Student: The target is the antitoxin Xre-like helix-turn-helix domain-containing protein from Alteromonadaceae: MTRHDRTVEQPEQFDTAQVAKTSLKVFFNICDKWGLNTDEALRLMGEPSRDTFTKWKQGGATKLTQDQLARVSITLGVYKALRLLFPTTEQAHGWINKPSTHFGGKPAREYFCIGNLTNMLDLRKYLDSVIHSN

The starting nanobody, numbered sequentially, is: DVQLVESGGGLVQPGGSLRLSCAASESIDNIFYMAWYRQGPGEQRELVAVIISTGTADYADSVKGRFTISRDNAKNMVYLLMSNLRPEDTAVYYCNRLDGGPWGQGTQVTVSS

Here is the predicted structure of the unmutated complex.
């Protein structure tokens, strides 16, 4: 077998579409693991048009806005924080759906998936504080 | 909170180059995005470059081809290599993890004849 022409070991380079597509792949994987519906995922991403969202799910993204990249980052941060806090993947994936004392007995999913940045950041920072406390 | 300390700014002539550095107080191994922003006088802070954990980067149109972002996860460092600098690149430059977290003091870049 000779050298692979796919050049899978290419040097680092910029690629707007690849950043967007990789970001969305990560985001949709998290949505699936949390069991989020389409409306919740739309709100987390700042309410893009349904046509745009459909193209994203098909891998057709070419660029994300700064706001959209931030929303992916916050969502991933919540996901990773939960993976640090819980010993099993089932507990980590399920926590967002369970009642939470911090959120008045409601699941954090309801608070987070309102989709305004304040709520998303509040959950992200809450989980960071839990990780850093003894 | 991750503390981020920017350095490497200064006064340069148009066409010059600078390399900015960002030192993180904690490991950045598992931080998917690292980014550089800038804020000019009286302007909103704007994203100029982003790099994801795989090393792929994207840039604002105004800096494409002139700026290069890189990250060194082993050293907890992020860099911005700026070349062919223009007066409109004059700004305070900040690094951040794209999550609305706390901002450092930034590093001033001034491009002047």
């Amino acid at each position: 077998m000779t050298r692979h022409d796919r050049t899978v070991e290419q040097p680092e380079q910029f690629d707007t579409a690849q950043v967007a597509k990789t970001s969305l792949k990560v985001f949709f994987n998290i949505c699936d693991k949390w069991g989020l519906n389409t409306d919740e995922a739309l709100r987390l991403m700042g309410e893009p048009s349904r046509d745009t969202f459909t193209k994203w799910k098909q891998g057709g993204a070419t660029k994300l806005t700064q706001d959209q990249l931030a929303r992916v980052s916050i969502t991933l941060g919540v996901y990773k924080a939960l993976r640090l806090l819980f010993p099993t993947t089932e507990q980590a994936h399920g926590w967002i759906n369970k009642p939470s004392t911090h959120f008045g007995g409601k699941p954090a999913r309801e608070y987070f998936c309102i989709g305004n940045l304040t709520n998303m950041l509040d959950l992200r920072k809450y989980l960071d504080s839990v990780i850093h406390s003894n | 909170d991750v503390q981020l300390v920017e350095s490497g700014g200064g006064l340069v002539q148009p066409g010059g180059s600078l390399r900015l550095s960002c030192a993180a107080s904690e490991s950045i191994d598992n931080i998917f995005y690292m980014a550089w922003y800038r804020q000019g006088p009286g302007e909103q802070r704007e994203l100029v470059a982003v790099i994801i954990s795989t090393g792929t980067a994207d840039y604002a149109d105004s800096v494409k081809g002139r700026f290069t972002i890189s990250r060194d996860n082993a050293k907890n460092m992020v860099y911005l290599l700026m070349s062919n600098l223009r007066p409109e690149d004059t700004a305070v430059y900040y690094c951040n993890r794209l999550d609305g977290g706390p901002w450092g003091q930034g590093t001033q870049v001034t491009v002047s004849s």

Tutor: All structures and outcomes here are computational predictions about the interface, not measurements.

Student: What does D58L+L98P+D99H do to the nanobody in the first round?

Tutor: It is predicted to diminish binding sharply. In the parent, D58 in CDR2 hydrogen-bonds to target T16 and forms a salt bridge with target K63, while the backbone of L98 in CDR3 bonds to target S73. Proline could distort that backbone, but the variant has no reliable pose, and no single substitution can be blamed.

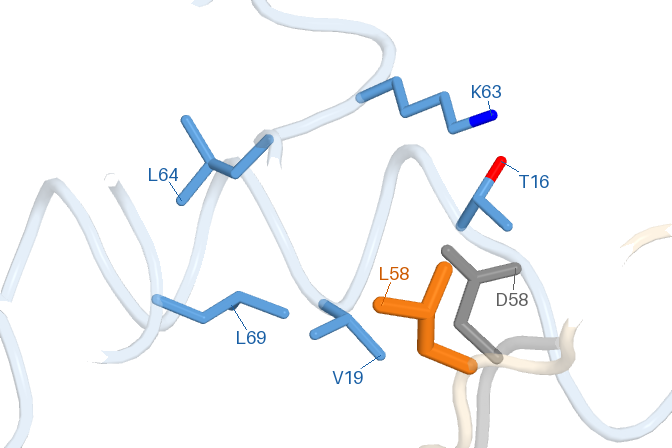
D58L, with the old side chain gray, the new one orange and target residues, including T16, V19 and K63, blue. Dashes in these pictures mark polar contacts in a single prediction; the text follows the consensus of the predictions, so the two can differ.

Student: And D58A alone?

Tutor: Predicted binding is improved, so this becomes the parent. Alanine gives up the hydrogen bond and salt bridge but still rests against target T16 and V19. Perhaps holding a carboxylate beside that nonpolar valine costs more than its polar contacts repay.

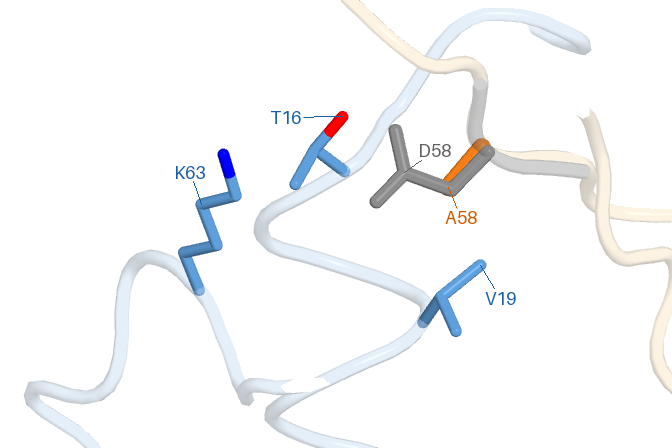
D58A beside target T16, V19 and K63.

Student: What about F32Y+Y59M+L98Y?

Tutor: That variant is far less likely to bind, by the model. The parent's F32, in CDR1, nestles against target T22, S23, V26 and L76, and its L98 meets target L69. Tyrosine might crowd either site, though there is no dependable pose to show it.

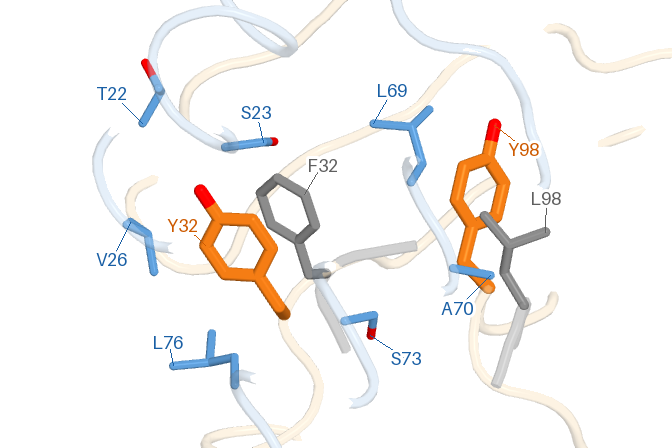
F32Y+L98Y among target residues including V26, L69 and L76.

Student: How does N30G+Y33P+T56A fare?

Tutor: Predicted binding is greatly reduced, and the nanobody's placement is uncertain. Its Y33, in CDR1, ordinarily hydrogen-bonds to target S23 and lies against target L69, V72 and S73. Proline removes that ring and constrains the backbone, a plausible cause, although the other substitutions may contribute.

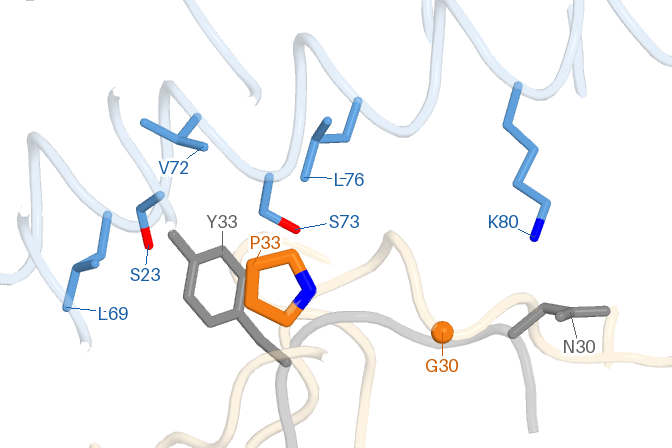
N30G+Y33P near target S23, V72 and K80.

Student: And Y33F+T56S?

Tutor: The pair is expected to enhance affinity and is carried forward. F33 loses the hydrogen bond but still contacts the same target residues, suggesting the hydroxyl is dispensable. In CDR2, T56 touches target D15, Q18 and V19, whereas serine keeps only Q18. These contacts do not explain the gain.

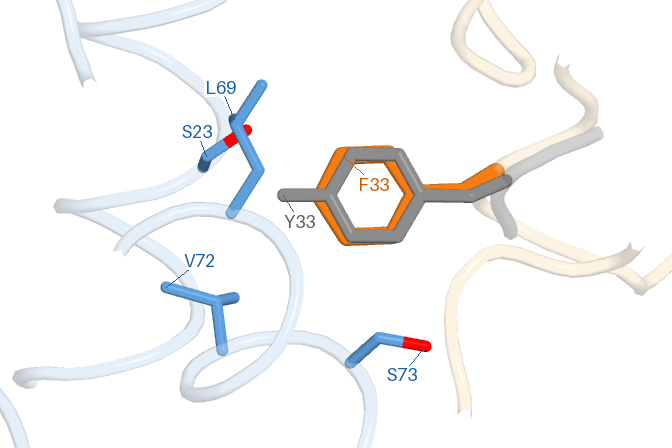
Y33F beside target S23, L69, V72 and S73.

Student: What comes of F33Y+S56H+D99L?

Tutor: It is predicted to boost binding, making it the new parent. Y33 regains its bond to target S23, and the larger H56 reaches target D15 as well as Q18. In CDR3, D99 trades a salt bridge with target R124 for leucine's glancing contact with target A70, I74, L121 and R124. That largely nonpolar patch may suit leucine, but the credit cannot be divided among the substitutions.

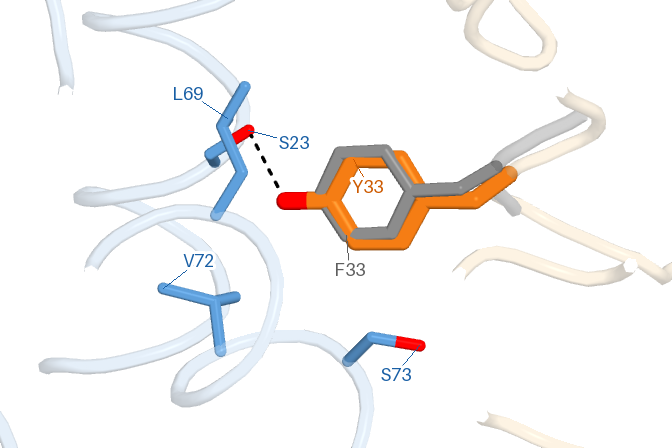
F33Y with target S23, L69, V72 and S73.

Student: What happens with A57Y?

Tutor: Predicted binding is much reduced. The backbone of A57, in CDR2, hydrogen-bonds to target D15. Tyrosine loses that bond and only grazes target T16 and V19, while the nanobody's Y33 loses contact with target L69. The bulky ring probably keeps this stretch from seating closely.

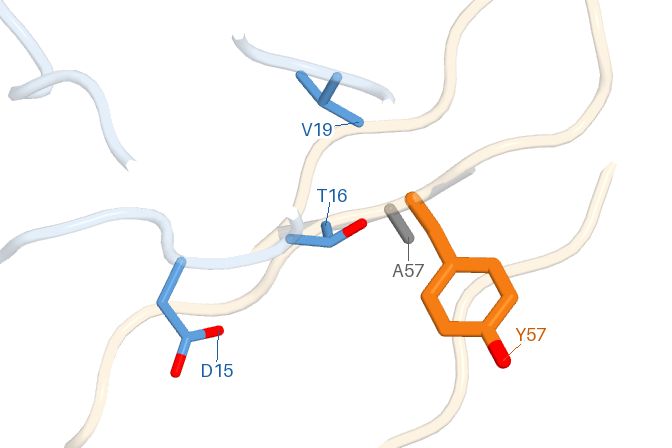
A57Y near target D15, T16 and V19.

Student: And A58G+L99F?

Tutor: This is expected to reduce affinity substantially. F99 settles against target L121, but G58 scarcely reaches target T16 and V19, and the nanobody's F32 loses target S23. Losing alanine's methyl group may loosen CDR2, or the new ring may be too large. The round cannot separate them.

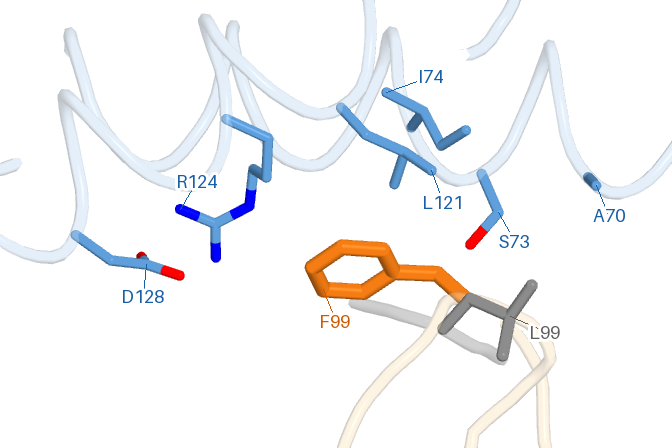
L99F among target residues including I74, L121 and R124.

Student: How about F32K+Y59W+L99Y?

Tutor: By the model, binding is far less likely, and no trustworthy pose emerges. The parent's Y59 and L99 make only marginal contacts, so I suspect F32K most, since it would bring a charge toward nonpolar target V26 and L76. The added bulk elsewhere could matter too.

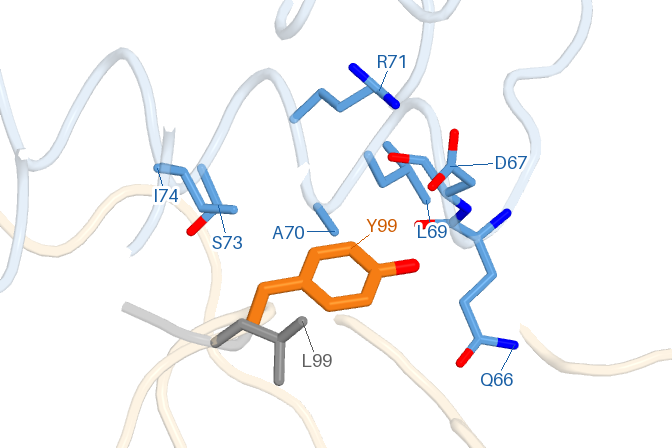
L99Y laid onto the parent's pose, near target A70, S73 and I74.

Student: What does F32S+L98Y do?

Tutor: It is predicted to diminish binding heavily. The nanobody docks differently, with S32 leaving phenylalanine's patch to hydrogen-bond with target S73. Y98 contacts target V19 and L69 but lacks leucine's backbone bond to target S73. Either substitution could drive the rearrangement.

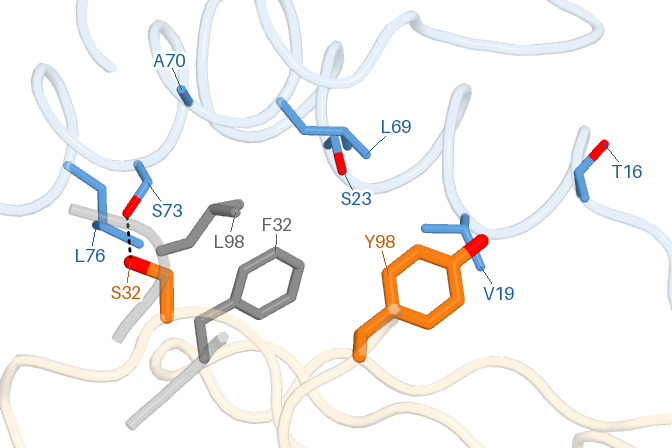
F32S+L98Y with target residues including V19, L69 and S73.

Student: And G101Q?

Tutor: Predicted binding is reduced, though less severely. Neither residue at this CDR3 position makes lasting contact with the target. The nanobody's L99 gains contact with target I74, but its framework L47 loses a backbone hydrogen bond to target Q66. The effect looks indirect, perhaps because glycine permits a loop shape that glutamine resists.

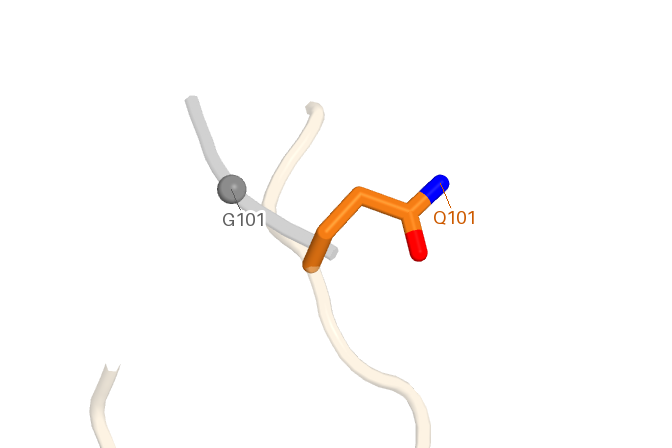
G101Q, with no target residue close enough to draw.

Student: What about F32T by itself?

Tutor: Expected affinity falls steeply. Like serine, threonine hydrogen-bonds to target S73 in a different pose, abandoning target T22, S23, V26 and L76. This round isolates position 32, and it suggests that a small polar side chain cannot replace the broad nonpolar face anchoring the nanobody there.

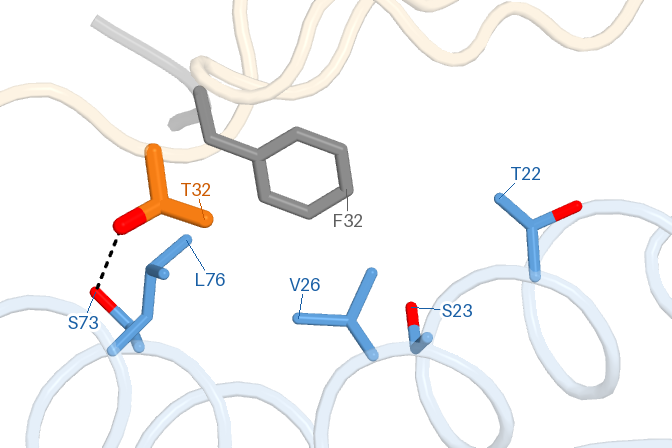
F32T near target T22, S23, V26, S73 and L76.

Student: How does G55K+Y59D turn out?

Tutor: The model makes it much less likely to bind. Both CDR2 positions are peripheral in the parent. In a shifted pose, K55 only brushes target E12 and D59 meets target F14, while the nanobody's F32 loses target S23 and its H56 loses target D15. New contacts at the edge apparently fail to repay the displacement.

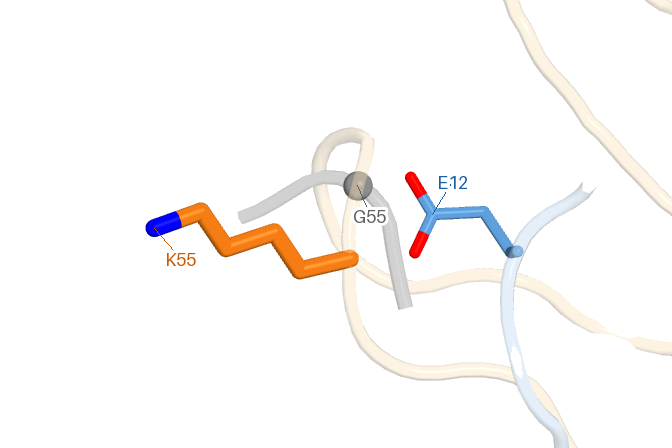
G55K beside target E12.

Student: What is the effect of F32Q+A58W+G100Y?

Tutor: Predicted binding is far weaker, and no pose can be relied on. Glutamine puts a polar group where the parent's F32 meets target V26 and L76. Tryptophan may be too big for alanine's place against target T16 and V19, and tyrosine adds bulk where G100, in CDR3, skims target S73 and R124. Any of the three could be responsible.

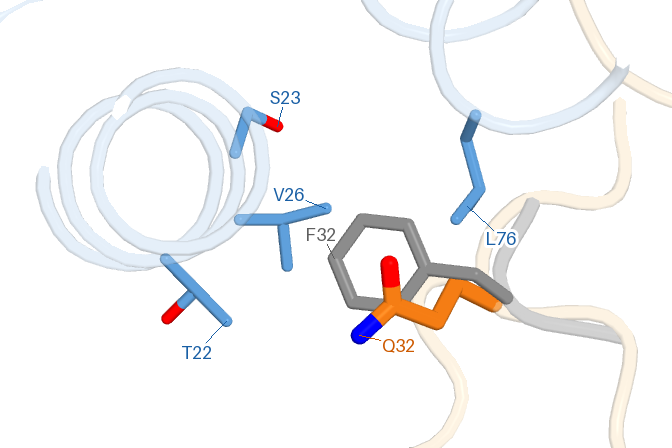
F32Q laid onto the parent's pose, near target T22, S23, V26 and L76.

Student: And Y33T+R97E?

Tutor: Predicted binding is strongly reduced. In CDR3, E97 turns a like-charge encounter with target R124 into a salt bridge. However, T33 keeps almost none of tyrosine's contacts, the pose moves, and nanobody positions 97 and 98 both lose their backbone bonds to target S73. The missing ring may outweigh the better charge pairing, but R97E is untested alone.

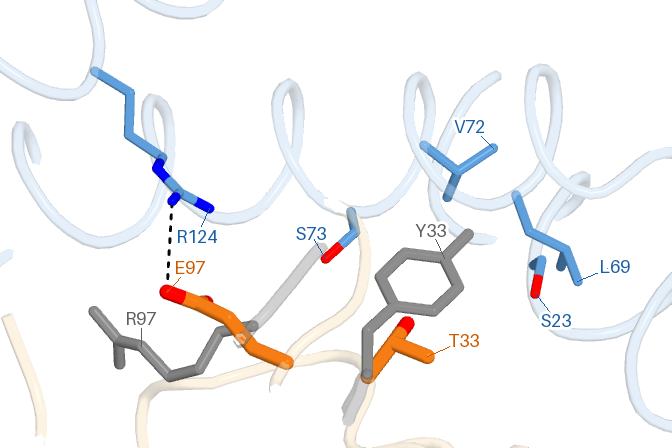
Y33T+R97E with target residues including S23, S73 and R124.

Student: What does F32I+Y33F+I52L give?

Tutor: It is expected to reduce affinity greatly, with no credible pose. Y33F already appears in an improved design, so suspicion falls on the others. Isoleucine may not cover the patch under F32, and leucine may fit poorly where I52, in CDR2, meets target V19 and T22. Staying hydrophobic seems insufficient without matching the shape.

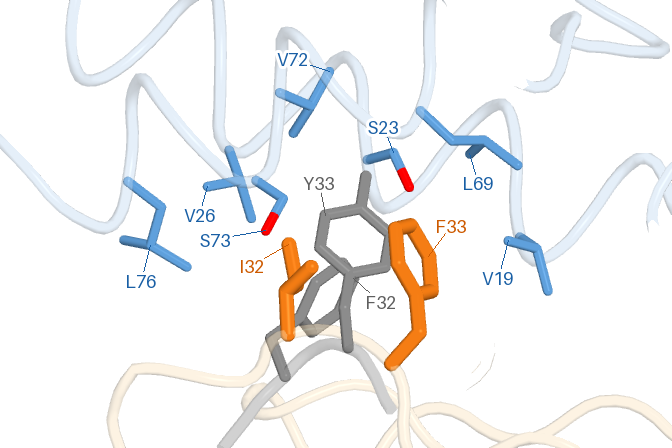
F32I+Y33F among target residues including S23, V26, V72 and L76.

Student: Which design is best overall?

Tutor: The one from the sixth round, which carries T56H+D58A+D99L relative to the start. It is predicted to bind far better than the starting nanobody, with a confidently modelled interface. Its sequence is: DVQLVESGGGLVQPGGSLRLSCAASESIDNIFYMAWYRQGPGEQRELVAVIISTGHAAYADSVKGRFTISRDNAKNMVYLLMSNLRPEDTAVYYCNRLLGGPWGQGTQVTVSS

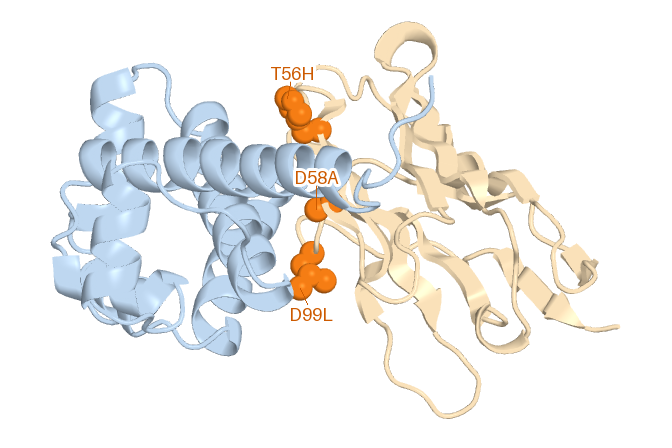
The final complex, with the target pale blue, the nanobody pale orange and the side chains of T56H+D58A+D99L as orange spheres.

Student: So what does this target want from a binder?

Tutor: The predictions favor two aromatic rings in CDR1: phenylalanine at 32 against target T22, S23, V26 and L76, and tyrosine or phenylalanine at 33 against target S23, L69, V72 and S73. In CDR2, they favor alanine at 57 and 58, close to target D15, T16 and V19, with I52 and H56 alongside. In CDR3, the best design keeps L98 on target L69 and S73, has leucine at 99 and retains glycine at 101. Hydrogen bonds from the nanobody's backbone to target D15, Q66, S73 and K80 appear to hold this arrangement in place.

They disfavor a small polar residue at 32, a bulky ring at 57 and glutamine at 101, each seen alone. Every variant that replaces F32 or L98, or removes the aromatic ring at 33, also fares poorly, though mostly alongside other substitutions. Overall, a close fit seems to matter more than salt bridges.